Student: Which surface of the target, the putative septation protein SpoVG from Bacillota, does this 93-residue minibinder cover?

Target: MTITDIRVRKIYPTGKMRGIVSVTFDDEFVVHDIKVIEGQNGFFIAMPSRKTPEGEFKDICHPIKSEMRKMMQDAVLAAYDEAAKAQKEEENNQDQENESHTLEVDYEEE

Starting binder: QPGESFAEMSPAEAEELAQYLFEKAYAIQVMELGPAANYVPEAEINRRVFRHFVRIARRKGYSARDATRALIRALRGKNPRLARAFARLLRQL

Tutor: Mainly a strand surface that includes the target's K35, I37, F44, A46 and F57, bordered by loops carrying K16, M17, Q40 and N41, and by a helix carrying R69 and K70. The binder lays its first helix across it. All structures and binding changes here come from a prediction model's assessment of each variant, not from measurement.

Student: How does the first trial, V30E in the binder's helix 1, fare?

Tutor: It is predicted to be very damaging. Valine touches the target's K16, M17 and I37, whereas the glutamate variant has no reliable placement. Burying a charge against these largely nonpolar side chains is probably costly.

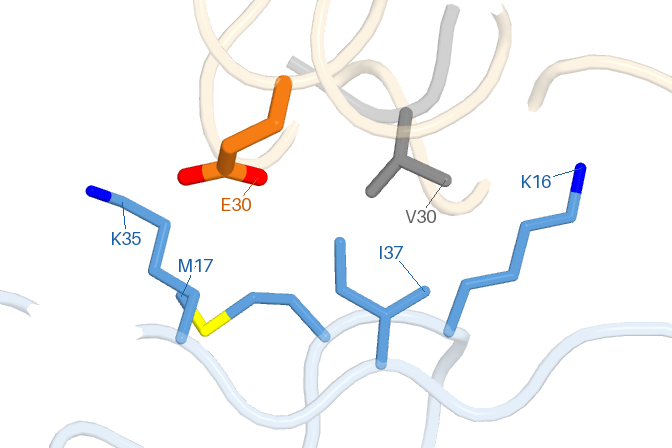
V30E near the target's K16, M17, K35 and I37, with the old side chain gray, the new one orange and target residues blue. Here and below, any dashes link polar atoms that lie close in one sampled model; only those that persist from model to model count as bonds in the text.

Student: What about Y20V+I28T+R55Q, in helices 1 and 3?

Tutor: That scores far below the starting design. The smaller residues at 20 and 28 still reach the target's R69 and F57, respectively, but glutamine loses the arginine's salt bridge to the target's E56. That may matter, though no substitution can be blamed individually.

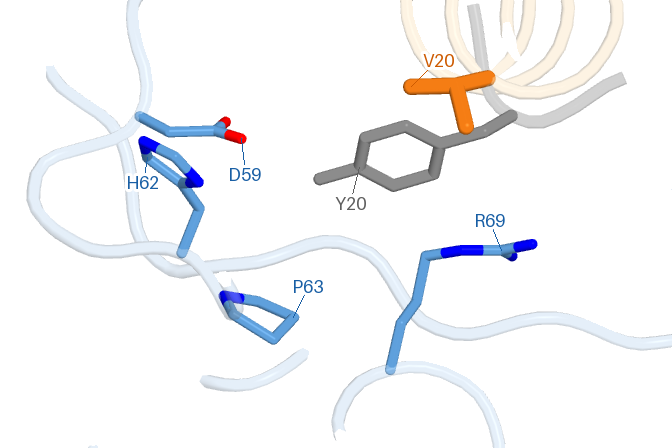
Y20V with the target's D59, H62, P63 and R69.

Student: And A27M, in helix 1?

Tutor: Predicted affinity falls sharply. Alanine only grazes the target's I37, F44 and A46. Methionine presses against A46, while the binder's V30 loses the target's I37, suggesting that the longer side chain wedges the helix out of position.

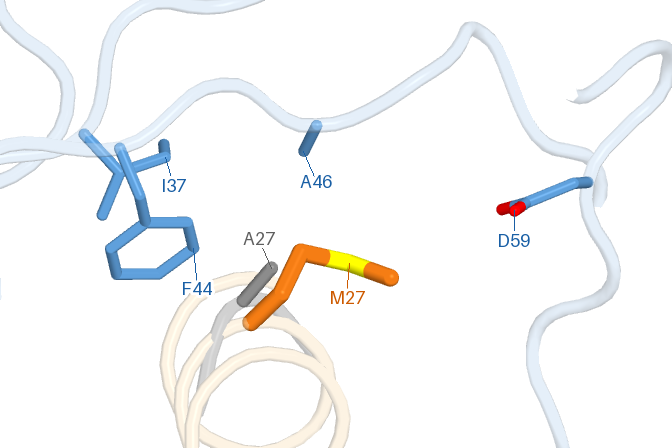
A27M with the target's I37, F44, A46 and D59.

Student: What does E23W do, a turn earlier?

Tutor: It makes a much poorer predicted binder. Glutamate lies against the target's F44, and with tryptophan the model cannot settle on a complex. An aromatic partner might seem attractive, but the large ring may not fit.

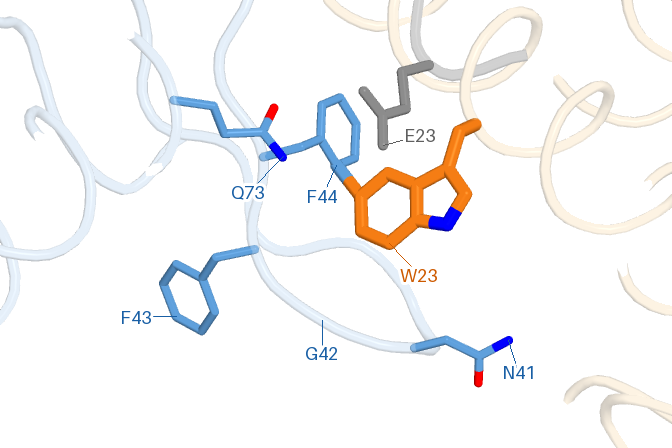
E23W with the target's N41, F43, F44 and Q73.

Student: How about A36D, in helix 2?

Tutor: It is predicted to impair binding severely. Alanine has no lasting contact with the target, yet the aspartate variant cannot be docked with confidence. The contacts do not explain this result.

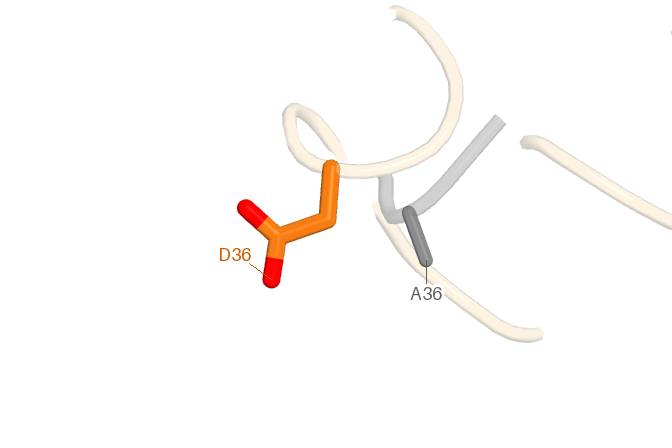
A36D laid onto the earlier design's pose, with no target residue close enough to draw.

Student: What comes of Y26N+M31W+N79Y, in helix 1 and a later loop?

Tutor: It scores far below the start. Originally, Y26 spans the target's I37, G39, Q40 and F44, M31 meets its K35 and F57, and N79 hydrogen-bonds to the backbone of its Q40. With all three replaced, no dependable binding mode emerges.

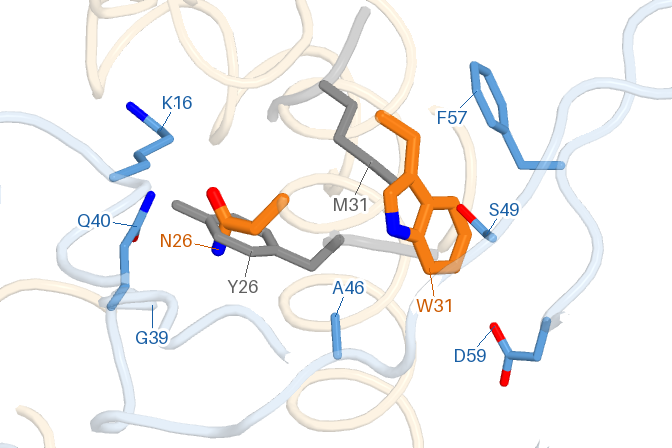
Y26N and M31W with target residues including K16, Q40, A46 and F57.

Student: And Y26N alone?

Tutor: Predicted affinity falls, though less steeply. Asparagine hydrogen-bonds to the target's K16 and Q40 and still touches F44, but gives up I37 and G39. Elsewhere, the binder's K24 loses its salt bridge to the target's D59. The new polar contacts apparently cannot replace a broad ring.

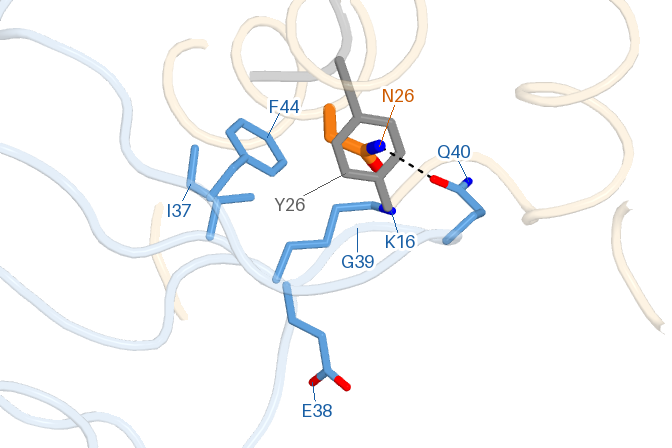
Y26N with the target's K16, I37, G39, Q40 and F44.

Student: What about E23F+I28N+K78V, in helices 1 and 4?

Tutor: The combination is predicted to be highly damaging. The original residues touch the target's F44, F57 and N41, respectively, and the variant's position is uncertain. A ring at 23 echoes E23W, but this trial does not isolate it.

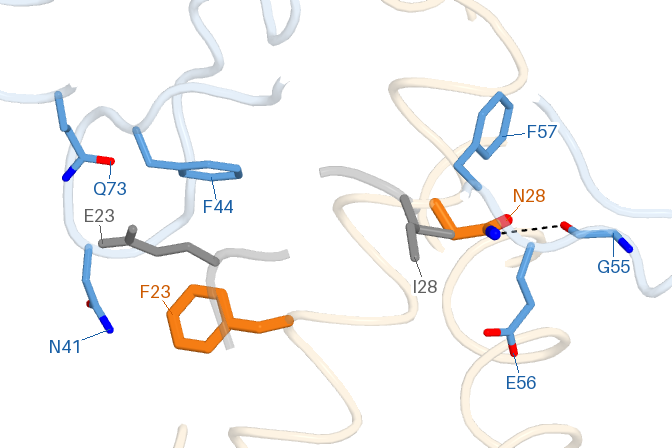
I28N and E23F with target residues including N41, F44 and F57.

Student: How does E16A fare, early in helix 1?

Tutor: It is predicted to be tolerated, scoring about level with the start. Alanine gives up the salt bridge to the target's K70, while the binder's Y26, A37 and N38 gain contacts with the target's K16. The bridge seems dispensable, or its loss is offset. The starting design remains the current lead.

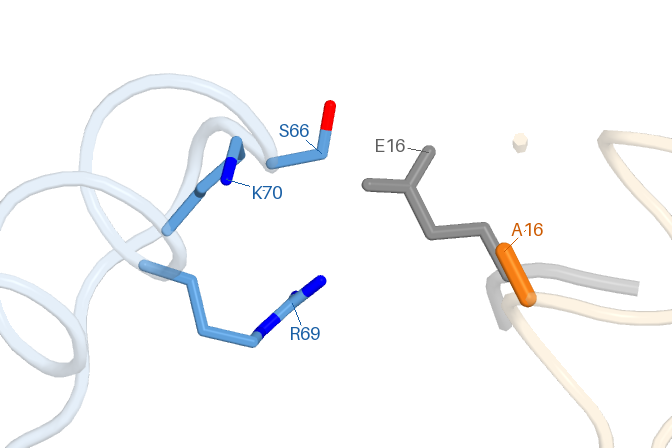
E16A with the target's S66, R69 and K70.

Student: And N38D, in helix 2?

Tutor: It is predicted to improve binding and becomes the current lead. Asparagine merely brushes the target's G15 and K16, whereas aspartate rests against G15 and hydrogen-bonds to the K16 backbone. The binder's Y26 and A37 also engage that lysine, although V30 loses the target's I37. A carboxylate is a good hydrogen-bond acceptor and plausibly suits this positively charged loop.

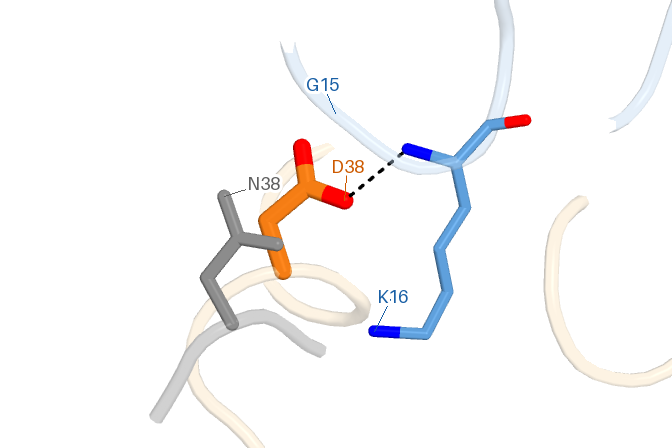
N38D with the target's G15 and K16.

Student: What does Y26F do on that background?

Tutor: It scores below the current lead. The ring keeps the target's I37, G39, Q40 and F44 but loses K16. The binder's A37 also loses its hydrogen bond to K16, and D38 leaves the target's G15. In this background, the hydroxyl may help hold the loop contacts together.

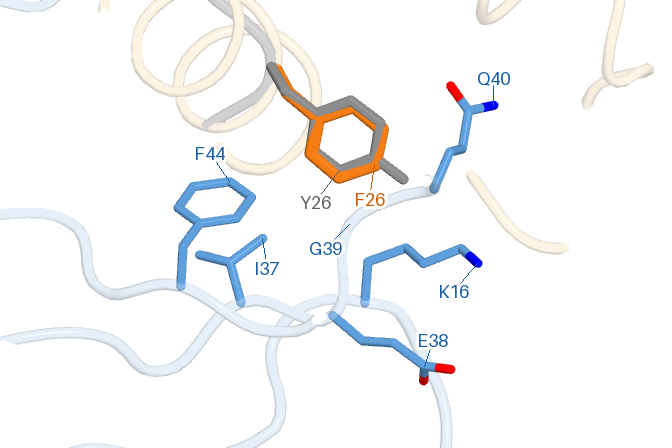
Y26F with the target's K16, I37, G39, Q40 and F44.

Student: And E4K+Y26F+I28D, which adds changes in the opening loop and helix 1?

Tutor: Together they are predicted to be advantageous, and all three carry forward. F26 now retains the target's K16. D28 lies against the target's F57, as isoleucine did, and the binder's K24 gains a hydrogen bond to the F57 backbone. Neither residue at position 4 makes a steady contact. Since Y26F alone scores lower, one or both companions apparently compensate, but we cannot say which.

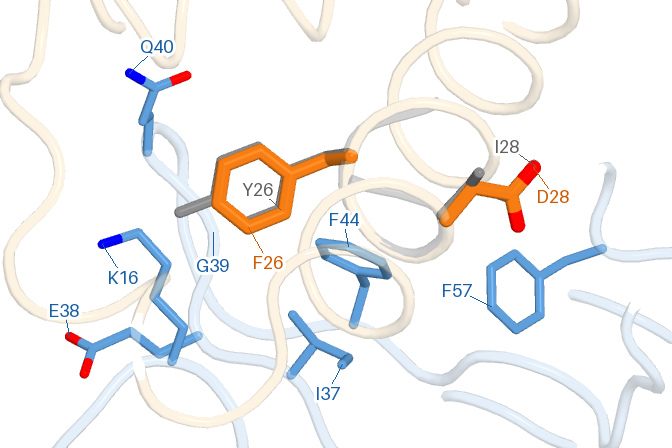
Y26F and I28D with target residues including K16, I37, F44 and F57.

Student: What about Q19V, in helix 1?

Tutor: Predicted affinity is essentially unchanged. Neither glutamine nor valine consistently reaches the target, so the current lead keeps Q19.

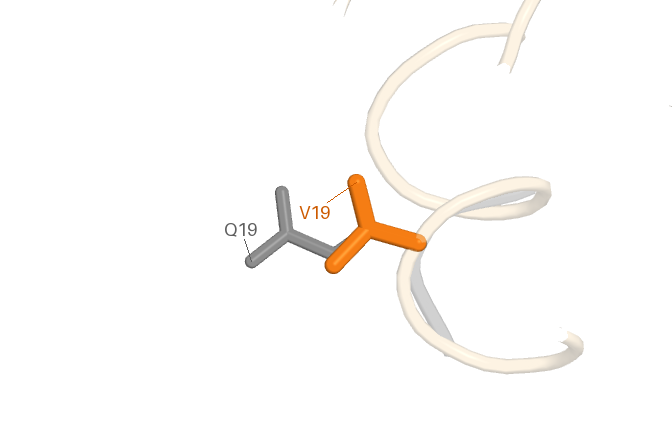
Q19V, with no target residue near enough to be shown.

Student: How does E16Y+E23A+D38E do, across helices 1 and 2?

Tutor: It is a far poorer predicted binder. In the current lead, E16 forms a salt bridge with the target's R69; tyrosine instead hydrogen-bonds to it and touches S66. A23 still meets the target's F44, and the binder's E38 keeps the aspartate's contacts, but A37 loses its hydrogen bond to the target's K16. The longer acid might displace its neighbor, though the three effects cannot be separated.

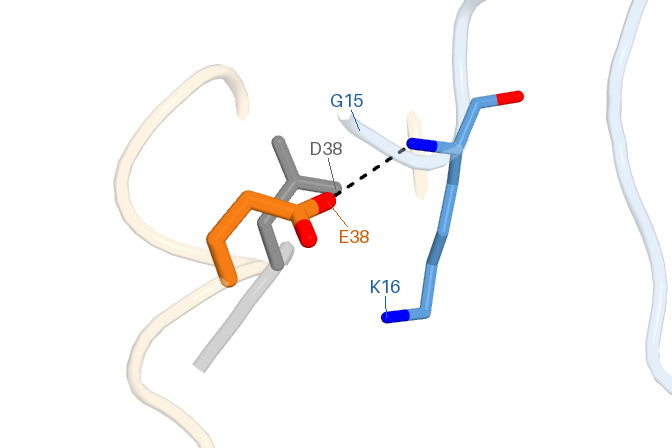
D38E with the target's G15 and K16.

Student: And A27V, back in helix 1?

Tutor: It is predicted to impair binding. Alanine here sits against the target's F44. Valine meets I37 and A46 instead, and the binder's V30 loses the target's M17. As with methionine, extra bulk seems to keep the helix from seating closely.

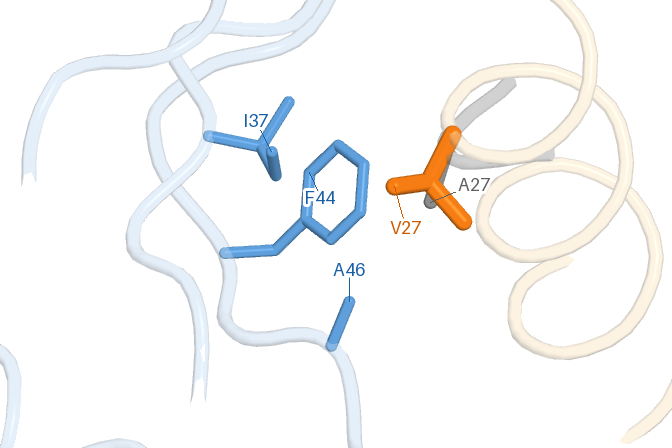
A27V with the target's I37, F44 and A46.

Student: What happens with M31E, a turn further along?

Tutor: It is predicted to be tolerated, with no clear gain. Glutamate keeps the target's F57 and trades contact with K35 for a hydrogen bond to S49. Unlike position 30, this spot seems to accommodate a charge. The current lead retains methionine.

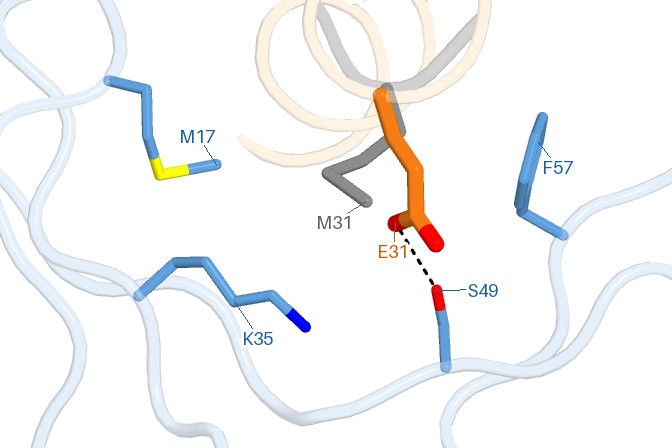
M31E with the target's M17, K35, S49 and F57.

Student: How about F22H, also in helix 1?

Tutor: Predicted affinity rises, making this the current lead. Phenylalanine hardly reaches the target's Q40, while histidine both leans on it and hydrogen-bonds to it. A ring containing nitrogen can pair with the glutamine's amide, which likely explains the gain.

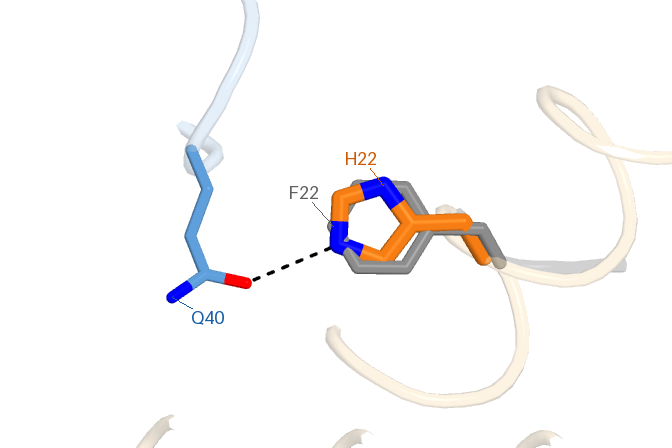
F22H with the target's Q40.

Student: And A37I, in helix 2?

Tutor: It scores far below the current lead. Isoleucine keeps a backbone hydrogen bond to the target's K16 and adds packing against it. However, the binder's H22 loses its hydrogen bond to the target's Q40, and A27 and D38 lose the target's F44 and G15, respectively. The added bulk probably shifts the binder, costing more than it gains.

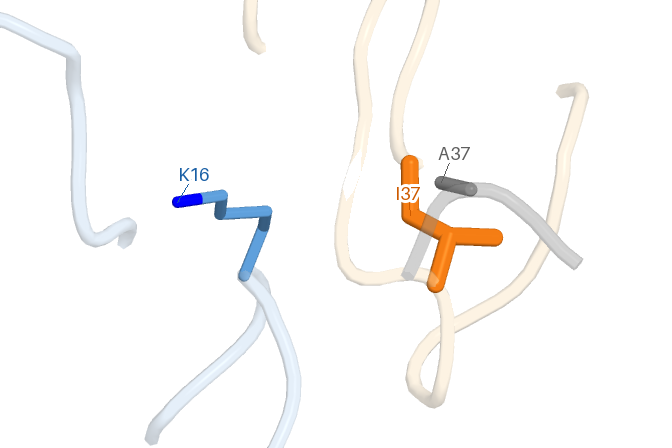
A37I with the target's K16.

Student: What about F26K+A37L+L82K, in helices 1, 2 and 5?

Tutor: It is predicted to be severely damaging, with no trustworthy arrangement of the complex. It removes the ring spanning the target's I37 and F44, enlarges the alanine beside its K16, and charges a leucine that touches its Q40. Any of these could contribute.

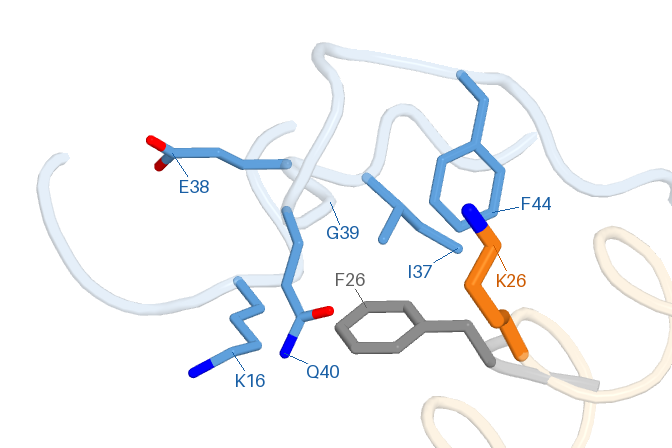
F26K with the target's K16, I37, G39, Q40 and F44.

Student: Which design is best overall?

Tutor: The one carrying E4K+F22H+Y26F+I28D+N38D. It scores far above the start and has a confidently predicted interface.

Final binder: QPGKSFAEMSPAEAEELAQYLHEKAFADQVMELGPAADYVPEAEINRRVFRHFVRIARRKGYSARDATRALIRALRGKNPRLARAFARLLRQL

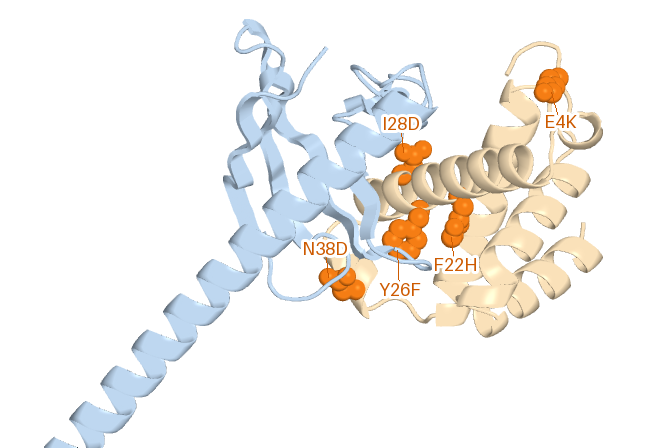
The whole final complex, with the target pale blue, the binder pale orange and side chains that differ from the start as orange spheres.

Student: So what does this target want from a binder?

Tutor: The predictions favor a close-fitting first helix, with an aromatic ring at binder position 26 over the target's I37 and F44, alanine at 27 and a nonpolar valine at 30. Tyrosine is preferred at 26 in the direct comparison; phenylalanine comes out ahead only alongside E4K+I28D.

Around that core, they favor well-placed hydrogen bonds: histidine at binder position 22 for the target's Q40, and alanine at 37 with aspartate at 38 for its G15 and K16 loop. The binder's K24, E32 and R59 form modelled salt bridges to the target's D59, K51 and E56, respectively, though none is tested by substitution. Binder positions 16, 19 and 31 each tolerate the single change tried.

They disfavor extra bulk at binder positions 27 and 37, tryptophan at 23, asparagine in place of the ring at 26, glutamate at 30 and aspartate at 36.